Engineer: The target is the tRNA threonylcarbamoyladenosine biosynthesis protein TsaE from Verrucomicrobiota.

Target sequence: MDSIISASPEETERFGRRLGEKVRLQSVFALYGDLGAGKSTLACGIARGIGVREPVTSPTFTLVHEYRSGRLPLIHVDLYRLEGPREAEALHLEELWSEPAVLVIEWPEKMEDLLPPQTERWELLLLSEKERMIRPKGGPISRSGEAIL

Starting minibinder: DEAWELRPERREARILIFFIEKLRKRMGGDGAEFVRRLKERVKKHRNDPDVLRRLVEYIERVAEYLDRLQ

This is the structural model for those sequences.
């Protein structure tokens, strides 16, 4: 299991940087966790690992922000403002999976069944005021034995 | 018209139009005309990122106002 306990935003960002240094075109990250669990910090870390130089901020009503300053294009998706999968379908957001880019998706439960099969799922769990657990979520390595086919 | 909506640079306008349409449900009687005018502005300026960014900011303020009314 590749889980860590992060004691600070800097540690969360550093872990994201390690993930971002390994990504390839069409890598997809789905980031789960409650508001304030550090999803945007982890997304920023992934972007830094790719070499994105500008500040990475969550999108607003556009849902999607592209960054092209690193070694690969990065698409940061924040689905917070969607109500659920019906709206994701109406917007044809699954078209993003065809982009020659790395995708980082916050609030992926808003389109869970539409995520592409290569999606790496990570969850951030609040352990204390400063500590988060960052670990793989679900998929073929679920501890409960569930499989995603 | 549909070809312009498939381009990456126009995806933002498509998403913005979607959220503008959702405002109709929150605004009551005068909402239809307001929504129509905003959608026309987005379509008119679909290739102008600076104008679209300002429209995003405006829509955010409208949504915040509506949130306070509930």
């Amino acid at each position: 299991m590749d889980s860590i306990i992060s004691a600070s935003p800097e540690e969360t960002e550093r872990f994201g940087r390690r993930l971002g240094e390994k990504v390839r075109l069409q890598s997809v990250f789905a980031l789960y966790g409650d508001l304030g669990a550090g999803k945007s910090t982890l997304a920023c870390g992934i972007a830094r690992g790719i070499g994105v130089r500008e500040p990475v901020t969550s999108p607003t009503f556009t849902l999607v922000h592209e960054y092209r300053s690193g070694r690969l294009p990065l698409i940061h998706v924040d689905l917070y403002r969607l109500e659920g999968p019906r709206e994701a379908e109406a917007l044809h957001l699954e078209e993003l999976w065809s982009e020659p880019a790395v995708l980082v998706i916050e609030w992926p439960e808003k389109m869970e069944d539409l995520l592409p099969p290569q999606t790496e799922r990570w969850e951030l769990l609040l352990l204390s005021e400063k500590e988060r657990m960052i670990r793989p979520k679900g998929g073929p390595i679920s501890r409960s034995g569930e499989a995603i086919l | 018209d549909e070809a312009w909506e498939l381009r990456p640079e126009r995806r933002e306008a498509r998403i913005l139009i979607f959220f503008i349409e959702k405002l109709r449900k929150r605004m009551g009687g005068d909402g239809a005309e307001f929504v129509r005018r905003l959608k026309e502005r987005v379509k008119k300026h679909r290739n102008d990122p600076d104008v679209l960014r300002r429209l995003v900011e405006y829509i955010e303020r409208v949504a915040e106002y509506l949130d306070r009314l509930q």

Analyst: All structures and binding effects here are computed predictions, not measurements.

Engineer: The first round changes the binder's Phe18 to Leu, in helix 1. How does it fare?

Analyst: It is disfavored by the calculation. Neither version has a reliable placement on the target, so contacts cannot say why. Phe18 stays.

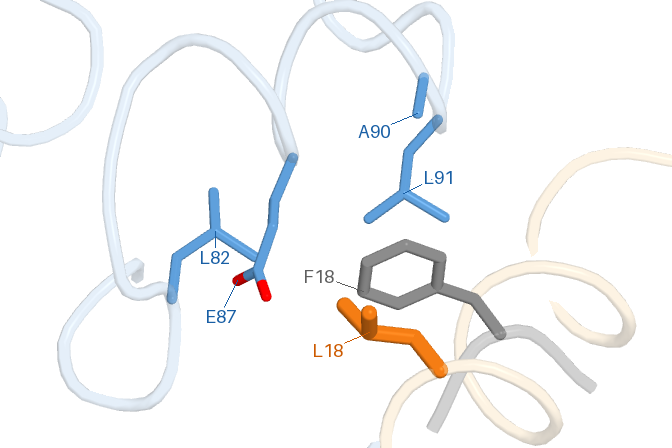
Phe18 to Leu near target Glu87 and Leu91, with the old side chain gray, the new one orange and target residues blue. Throughout, dashed lines are the polar contacts of just the one model drawn; the text goes by what most predictions agree on, which may be fewer bonds.

Engineer: What about Arg11 to Leu, in the same helix?

Analyst: The predicted effect is neutral. Trading a charge for a hydrophobic side chain leaves the binding position unresolved, and the starting design remains the best design so far.

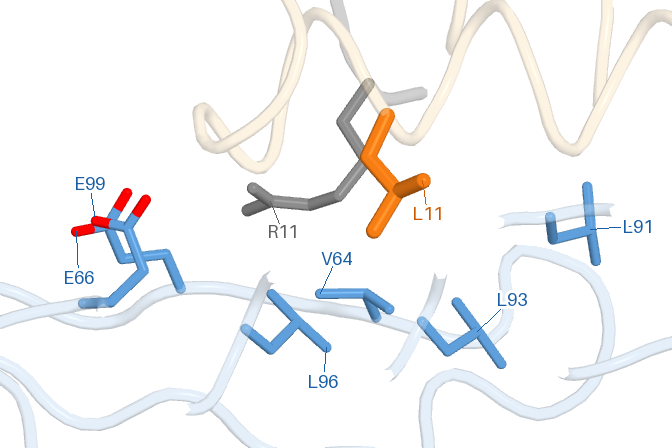
Arg11 to Leu, with target Val64, Glu66, Leu96 and Glu99.

Engineer: And Val56 to Ala, in helix 3?

Analyst: That ranks higher and is carried forward. The binder now has a defined placement, with Ala56 grazing the target loop from Pro59 to Thr62. A smaller side chain may let the helix approach this loop more easily.

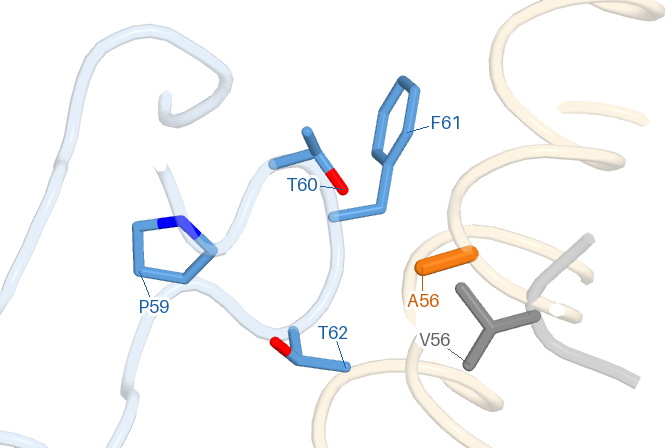
Val56 to Ala beside target Pro59, Thr60, Phe61 and Thr62.

Engineer: Next come Glu12 to Gln, Arg14 to Gln and Phe18 to Met, all in helix 1.

Analyst: The set is predicted to destabilize the complex and is dropped. Glu12 rests against target Thr62, Arg14 lies against target Leu91 and hydrogen-bonds to its backbone, and Phe18 covers target Glu87 and Leu91. The variant has no dependable placement. Weaker support around Leu91 could be responsible, but the mutations cannot be separated.

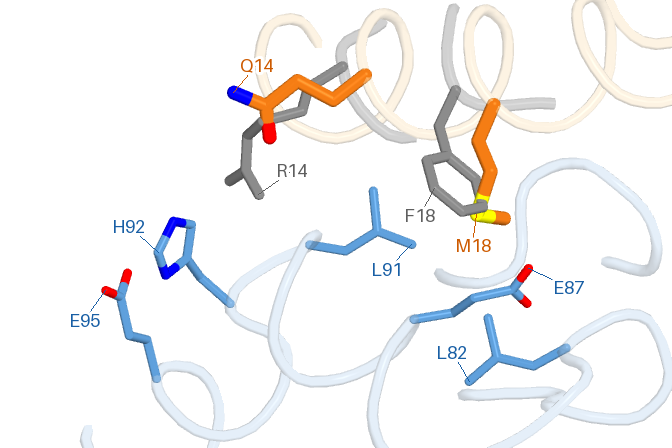
Phe18 to Met and Arg14 to Gln, with target Glu87, Leu91, His92 and Glu95.

Engineer: How do Ile59 to Trp and Glu60 to Val do in helix 3?

Analyst: They rank lower, so both are discarded. The original residues sit against target Phe61, and Glu60 also forms a salt bridge with target Arg81. With the mutations, the binder's position becomes uncertain. Valine cannot pair with arginine, and tryptophan may be too bulky, so either could contribute.

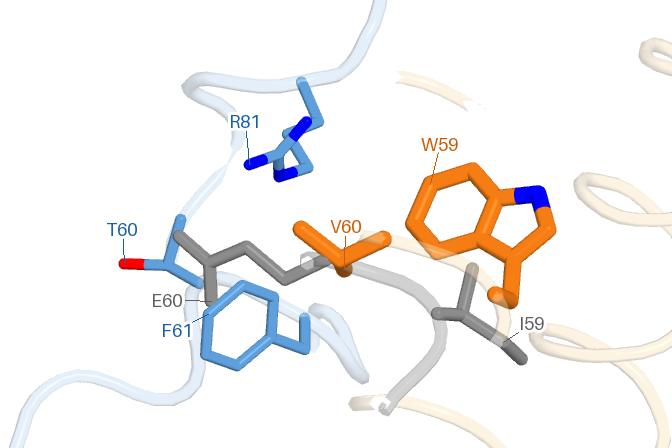
Glu60 to Val and Ile59 to Trp, with target Thr60, Phe61 and Arg81.

Engineer: This round combines Pro8 to Ala in helix 1 with Arg53 to Glu and Ala63 to Asp in helix 3.

Analyst: The combination is predicted to be advantageous and becomes the best design so far. Where Ala63 only brushes target Phe61, Asp63 lies against it and pairs with target Arg81. Ala8 lightly touches target Glu66, where proline has no steady contact, while Glu53 gives up the arginine's hydrogen bond to target His65.

Elsewhere, binder Trp4 meets target Glu66 and Arg7 pairs with target Glu99, while Arg11, Leu16 and Glu60 lose packing against target Val64, Phe61 and Arg81, respectively. The new charge pairs and alanine's greater helix propensity are plausible benefits, but no mutation can be credited alone.

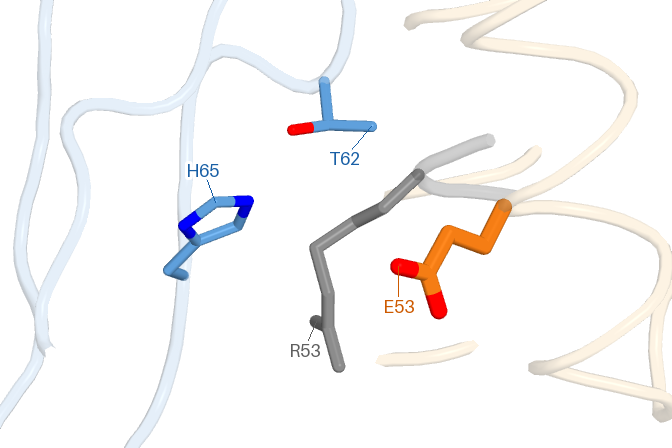
Arg53 to Glu, with target Thr62 and His65.

Engineer: What happens with Ile59 to Arg on its own?

Analyst: The predicted effect is negative, and Ile59 stays. Arginine keeps the contact with target Phe61 and adds Thr62, but binder Glu12 and Ile15 lose Thr62, and binder Glu60 loses Phe61. The long, charged side chain seems to disturb packing that a compact hydrophobic one allows.

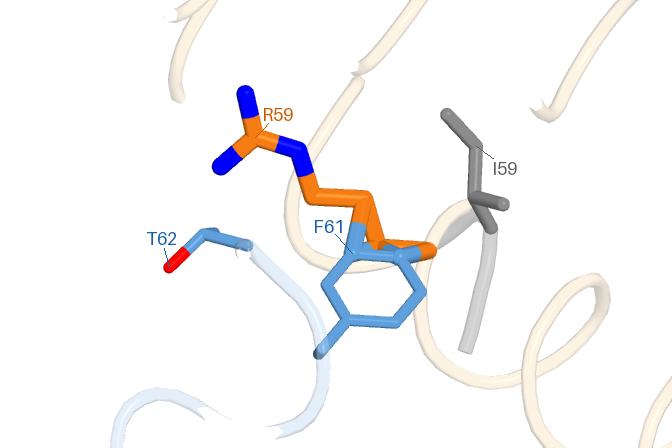
Ile59 to Arg beside target Phe61 and Thr62.

Engineer: Now take Arg14 to His, Phe19 to Tyr and Lys22 to Met, along helix 1.

Analyst: These are predicted to be severely damaging and are not kept. Arg14 hydrogen-bonds to the target's Leu91 backbone, touches His92 and pairs with Glu95. Phe19 nestles among target Phe61, Leu63 and Arg81, and Lys22 bridges to target Glu83 and Glu87. The variant cannot be placed reliably. It removes positive charge facing an acidic patch and adds a hydroxyl at a largely hydrophobic site, and either might matter.

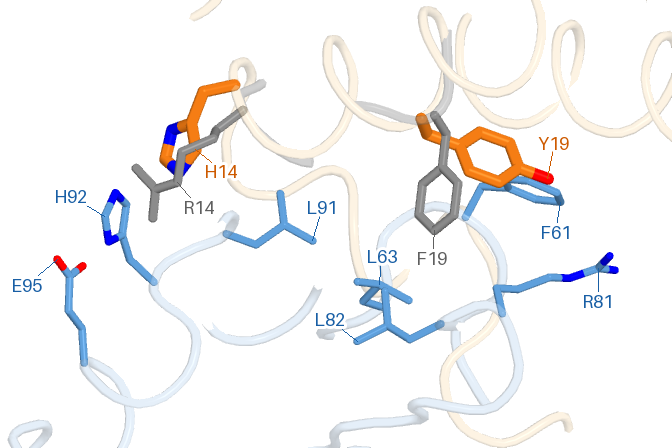
Phe19 to Tyr and Arg14 to His, laid onto the earlier design's pose, with target Phe61, Leu63, Arg81, Leu91 and Glu95.

Engineer: What does Glu5 to Arg do, near the start of helix 1?

Analyst: It is favored by the calculation and carried forward. Glu5 has a salt bridge with target Arg68, whereas Arg5 has no lasting target contact, and binder Trp4 also loses its packing on target Glu66. The contacts do not explain the gain. Extra positive charge may suit the acidic surface nearby.

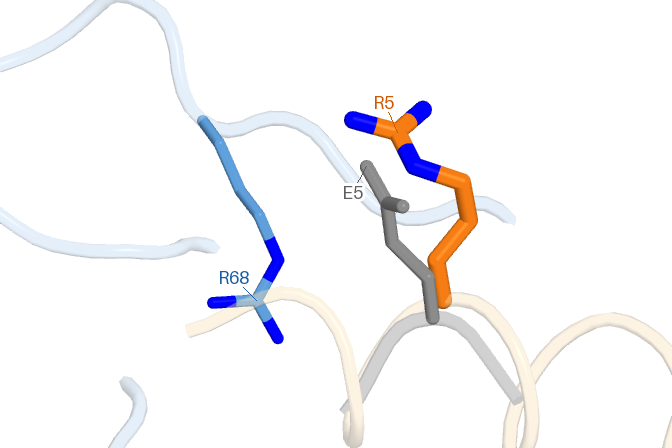
Glu5 to Arg, with target Arg68.

Engineer: Suppose we make Arg11 to Lys and Ile15 to Leu in helix 1, plus Asp63 to Glu in helix 3.

Analyst: That ranks far lower and is set aside. Arg11 pairs with target Glu66 and touches Leu96, Ile15 fits against target Thr62, Leu63 and Leu91, and Asp63 contacts target Phe61 and Arg81. The variant loses any clear placement. Each swap preserves chemical class, so reach and shape probably matter at one or more of these sites.

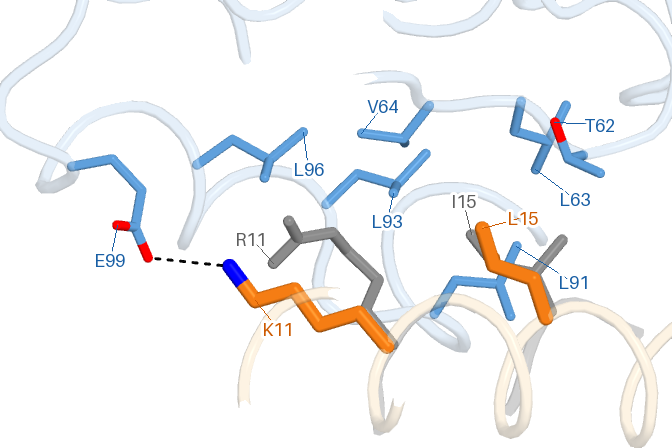
Ile15 to Leu and Arg11 to Lys, with target Thr62, Leu63, Leu91, Leu96 and Glu99.

Engineer: And Leu16 to Phe, also in helix 1?

Analyst: The calculation strongly disfavors it, so Leu16 remains. Leucine just skims target Phe61 and Thr62, while phenylalanine presses against both. Binder Trp4, Lys22 and Ala56 gain packing too, but Glu60 loses target Thr60, and Asp63 loses both target Phe61 and its salt bridge with Arg81. The larger ring may push helix 3 out of position.

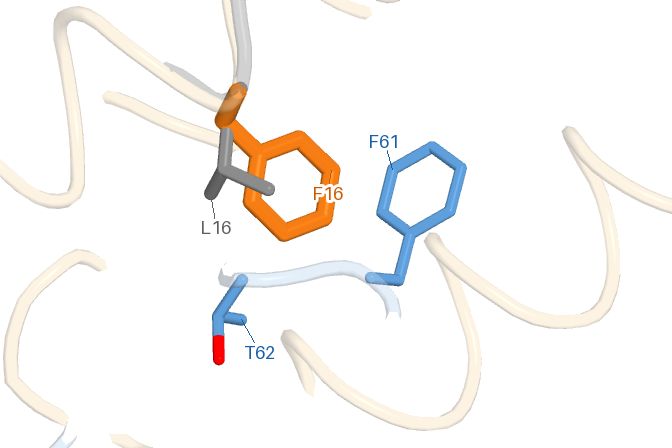
Leu16 to Phe beside target Phe61 and Thr62.

Engineer: What about Arg7 to Asn in helix 1 together with Asp63 to Met in helix 3?

Analyst: The predicted effect is strongly negative, and neither is kept. Asn7 loses the arginine's salt bridge with target Glu99. Met63 still touches target Phe61 but cannot pair with Arg81. Binder Ile59 also loses Phe61, while Trp4 and Arg11 gain packing on target Glu66 and Val64. The lost charge pairs are the likely cost, though their shares are unknown.

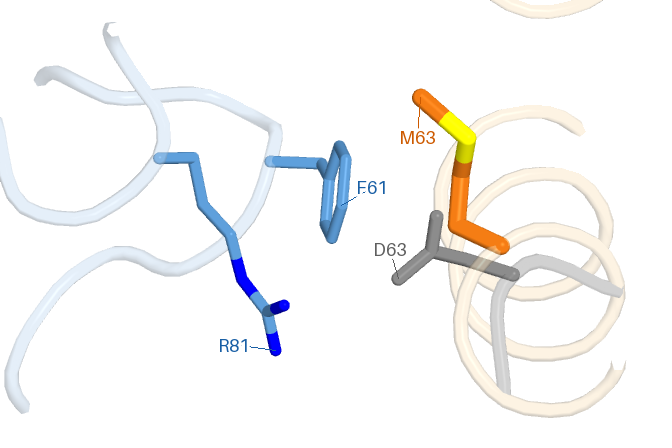
Asp63 to Met, with target Phe61 and Arg81.

Engineer: How does Arg41 to Leu fare, in helix 2?

Analyst: It is predicted to be tolerated, with no gain, and is not adopted. Neither residue engages the target steadily. Binder Glu60 loses its contact with target Thr60, apparently at little cost.

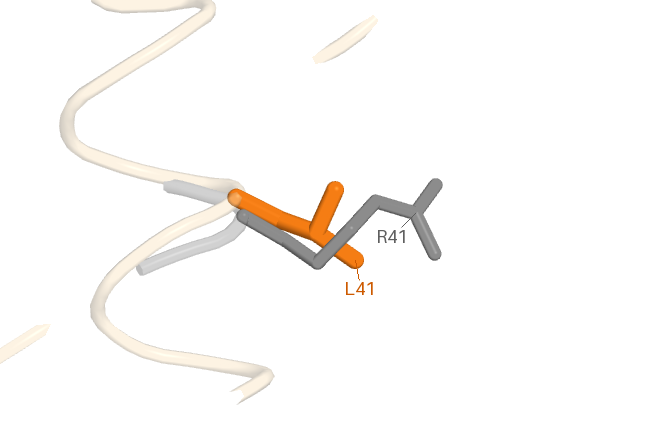
Arg41 to Leu, with no target residue close enough to draw.

Engineer: Next are Glu12 to Arg and Arg24 to Gly, both in helix 1.

Analyst: The pair is predicted to stabilize the complex and becomes the best design so far. Glu12 rests on target Thr62, whereas Arg12 forms a salt bridge with target Glu66. Binder Trp4 and Ala8 also settle against Glu66, and Asp1 pairs with target Arg68. Position 24 has no steady target contact either way. Replacing an acid with a base near Glu66 is an appealing explanation, but a contribution from Gly24 cannot be excluded.

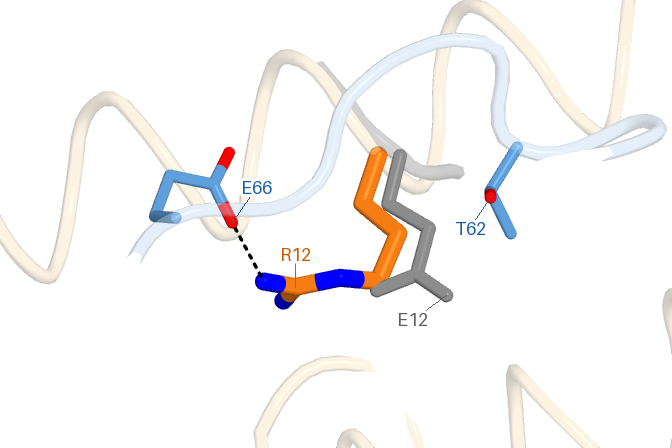
Glu12 to Arg, with target Thr62 and Glu66.

Engineer: Does Lys43 to Arg, in helix 2, make a difference?

Analyst: It ranks about level, so Lys43 stays. The charge is preserved, and neither side chain holds a contact with the target.

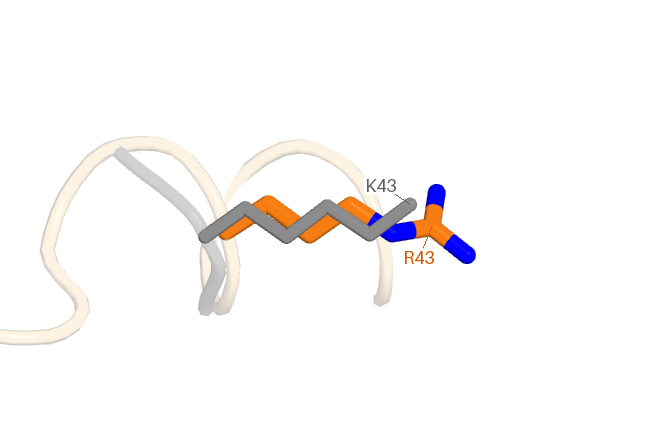
Lys43 to Arg, with no target residue near enough to show.

Engineer: And Ile17 to Val, in helix 1?

Analyst: The predicted effect is negligible, and Ile17 is retained. Neither residue makes a consistent target contact. The salt bridge between binder Asp1 and target Arg68 disappears, suggesting that it contributes little.

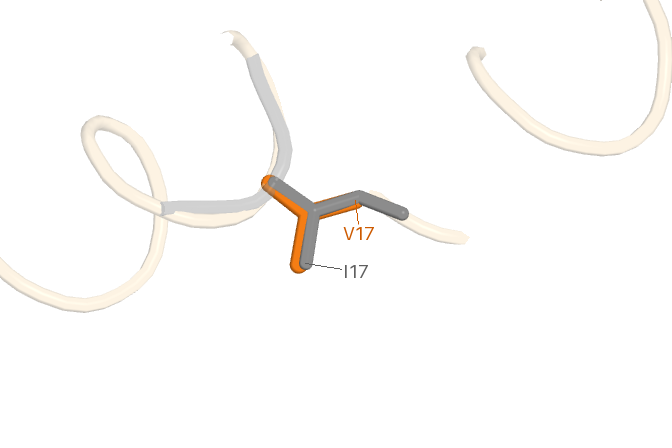
Ile17 to Val, with no target residue within drawing range.

Engineer: Which design is best overall?

Analyst: The one carrying Glu5 to Arg, Pro8 to Ala, Glu12 to Arg, Arg24 to Gly, Arg53 to Glu, Val56 to Ala and Ala63 to Asp. It ranks far higher than the start and has a confidently predicted interface, in which binder Glu53 now hydrogen-bonds to target His65.

Final sequence: DEAWRLRAERRRARILIFFIEKLGKRMGGDGAEFVRRLKERVKKHRNDPDVLERLAEYIERVDEYLDRLQ

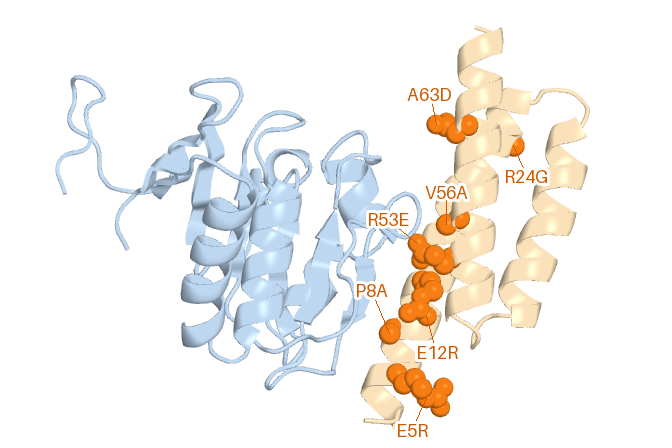
The whole final complex, with the target pale blue, the binder pale orange and side chains that differ from the start as orange spheres.

Engineer: So what does this target want from a binder?

Analyst: The predictions favor a helix 1 with a hydrophobic center flanked by positive charges. Binder Ile15, Phe18 and Phe19 cover the target patch around Phe61, Leu63 and Leu91. Arginines at binder positions 7, 11 and 12 meet target Glu66 and Glu99, with Trp4 alongside. Binder Arg14 reaches target Glu95 and the Leu91 backbone, and Lys22 meets target Glu83 and Glu87.

On helix 3, they favor a small residue at 56, a compact hydrophobic one at 59 against target Phe61, and acids at 60 and 63 facing target Arg81. Much of this evidence comes from combined mutations, so individual requirements remain inferences.

The calculations argue against a bulky ring at binder position 16, arginine at 59, and stripping charges that pair with the target's Arg81 or acidic patches. Even conservative swaps at the interface can be costly in combination, while those tried at binder positions 17, 41 and 43 change little. Extra packing is no guarantee of better predicted binding, especially when it displaces the salt bridge between binder Asp63 and target Arg81.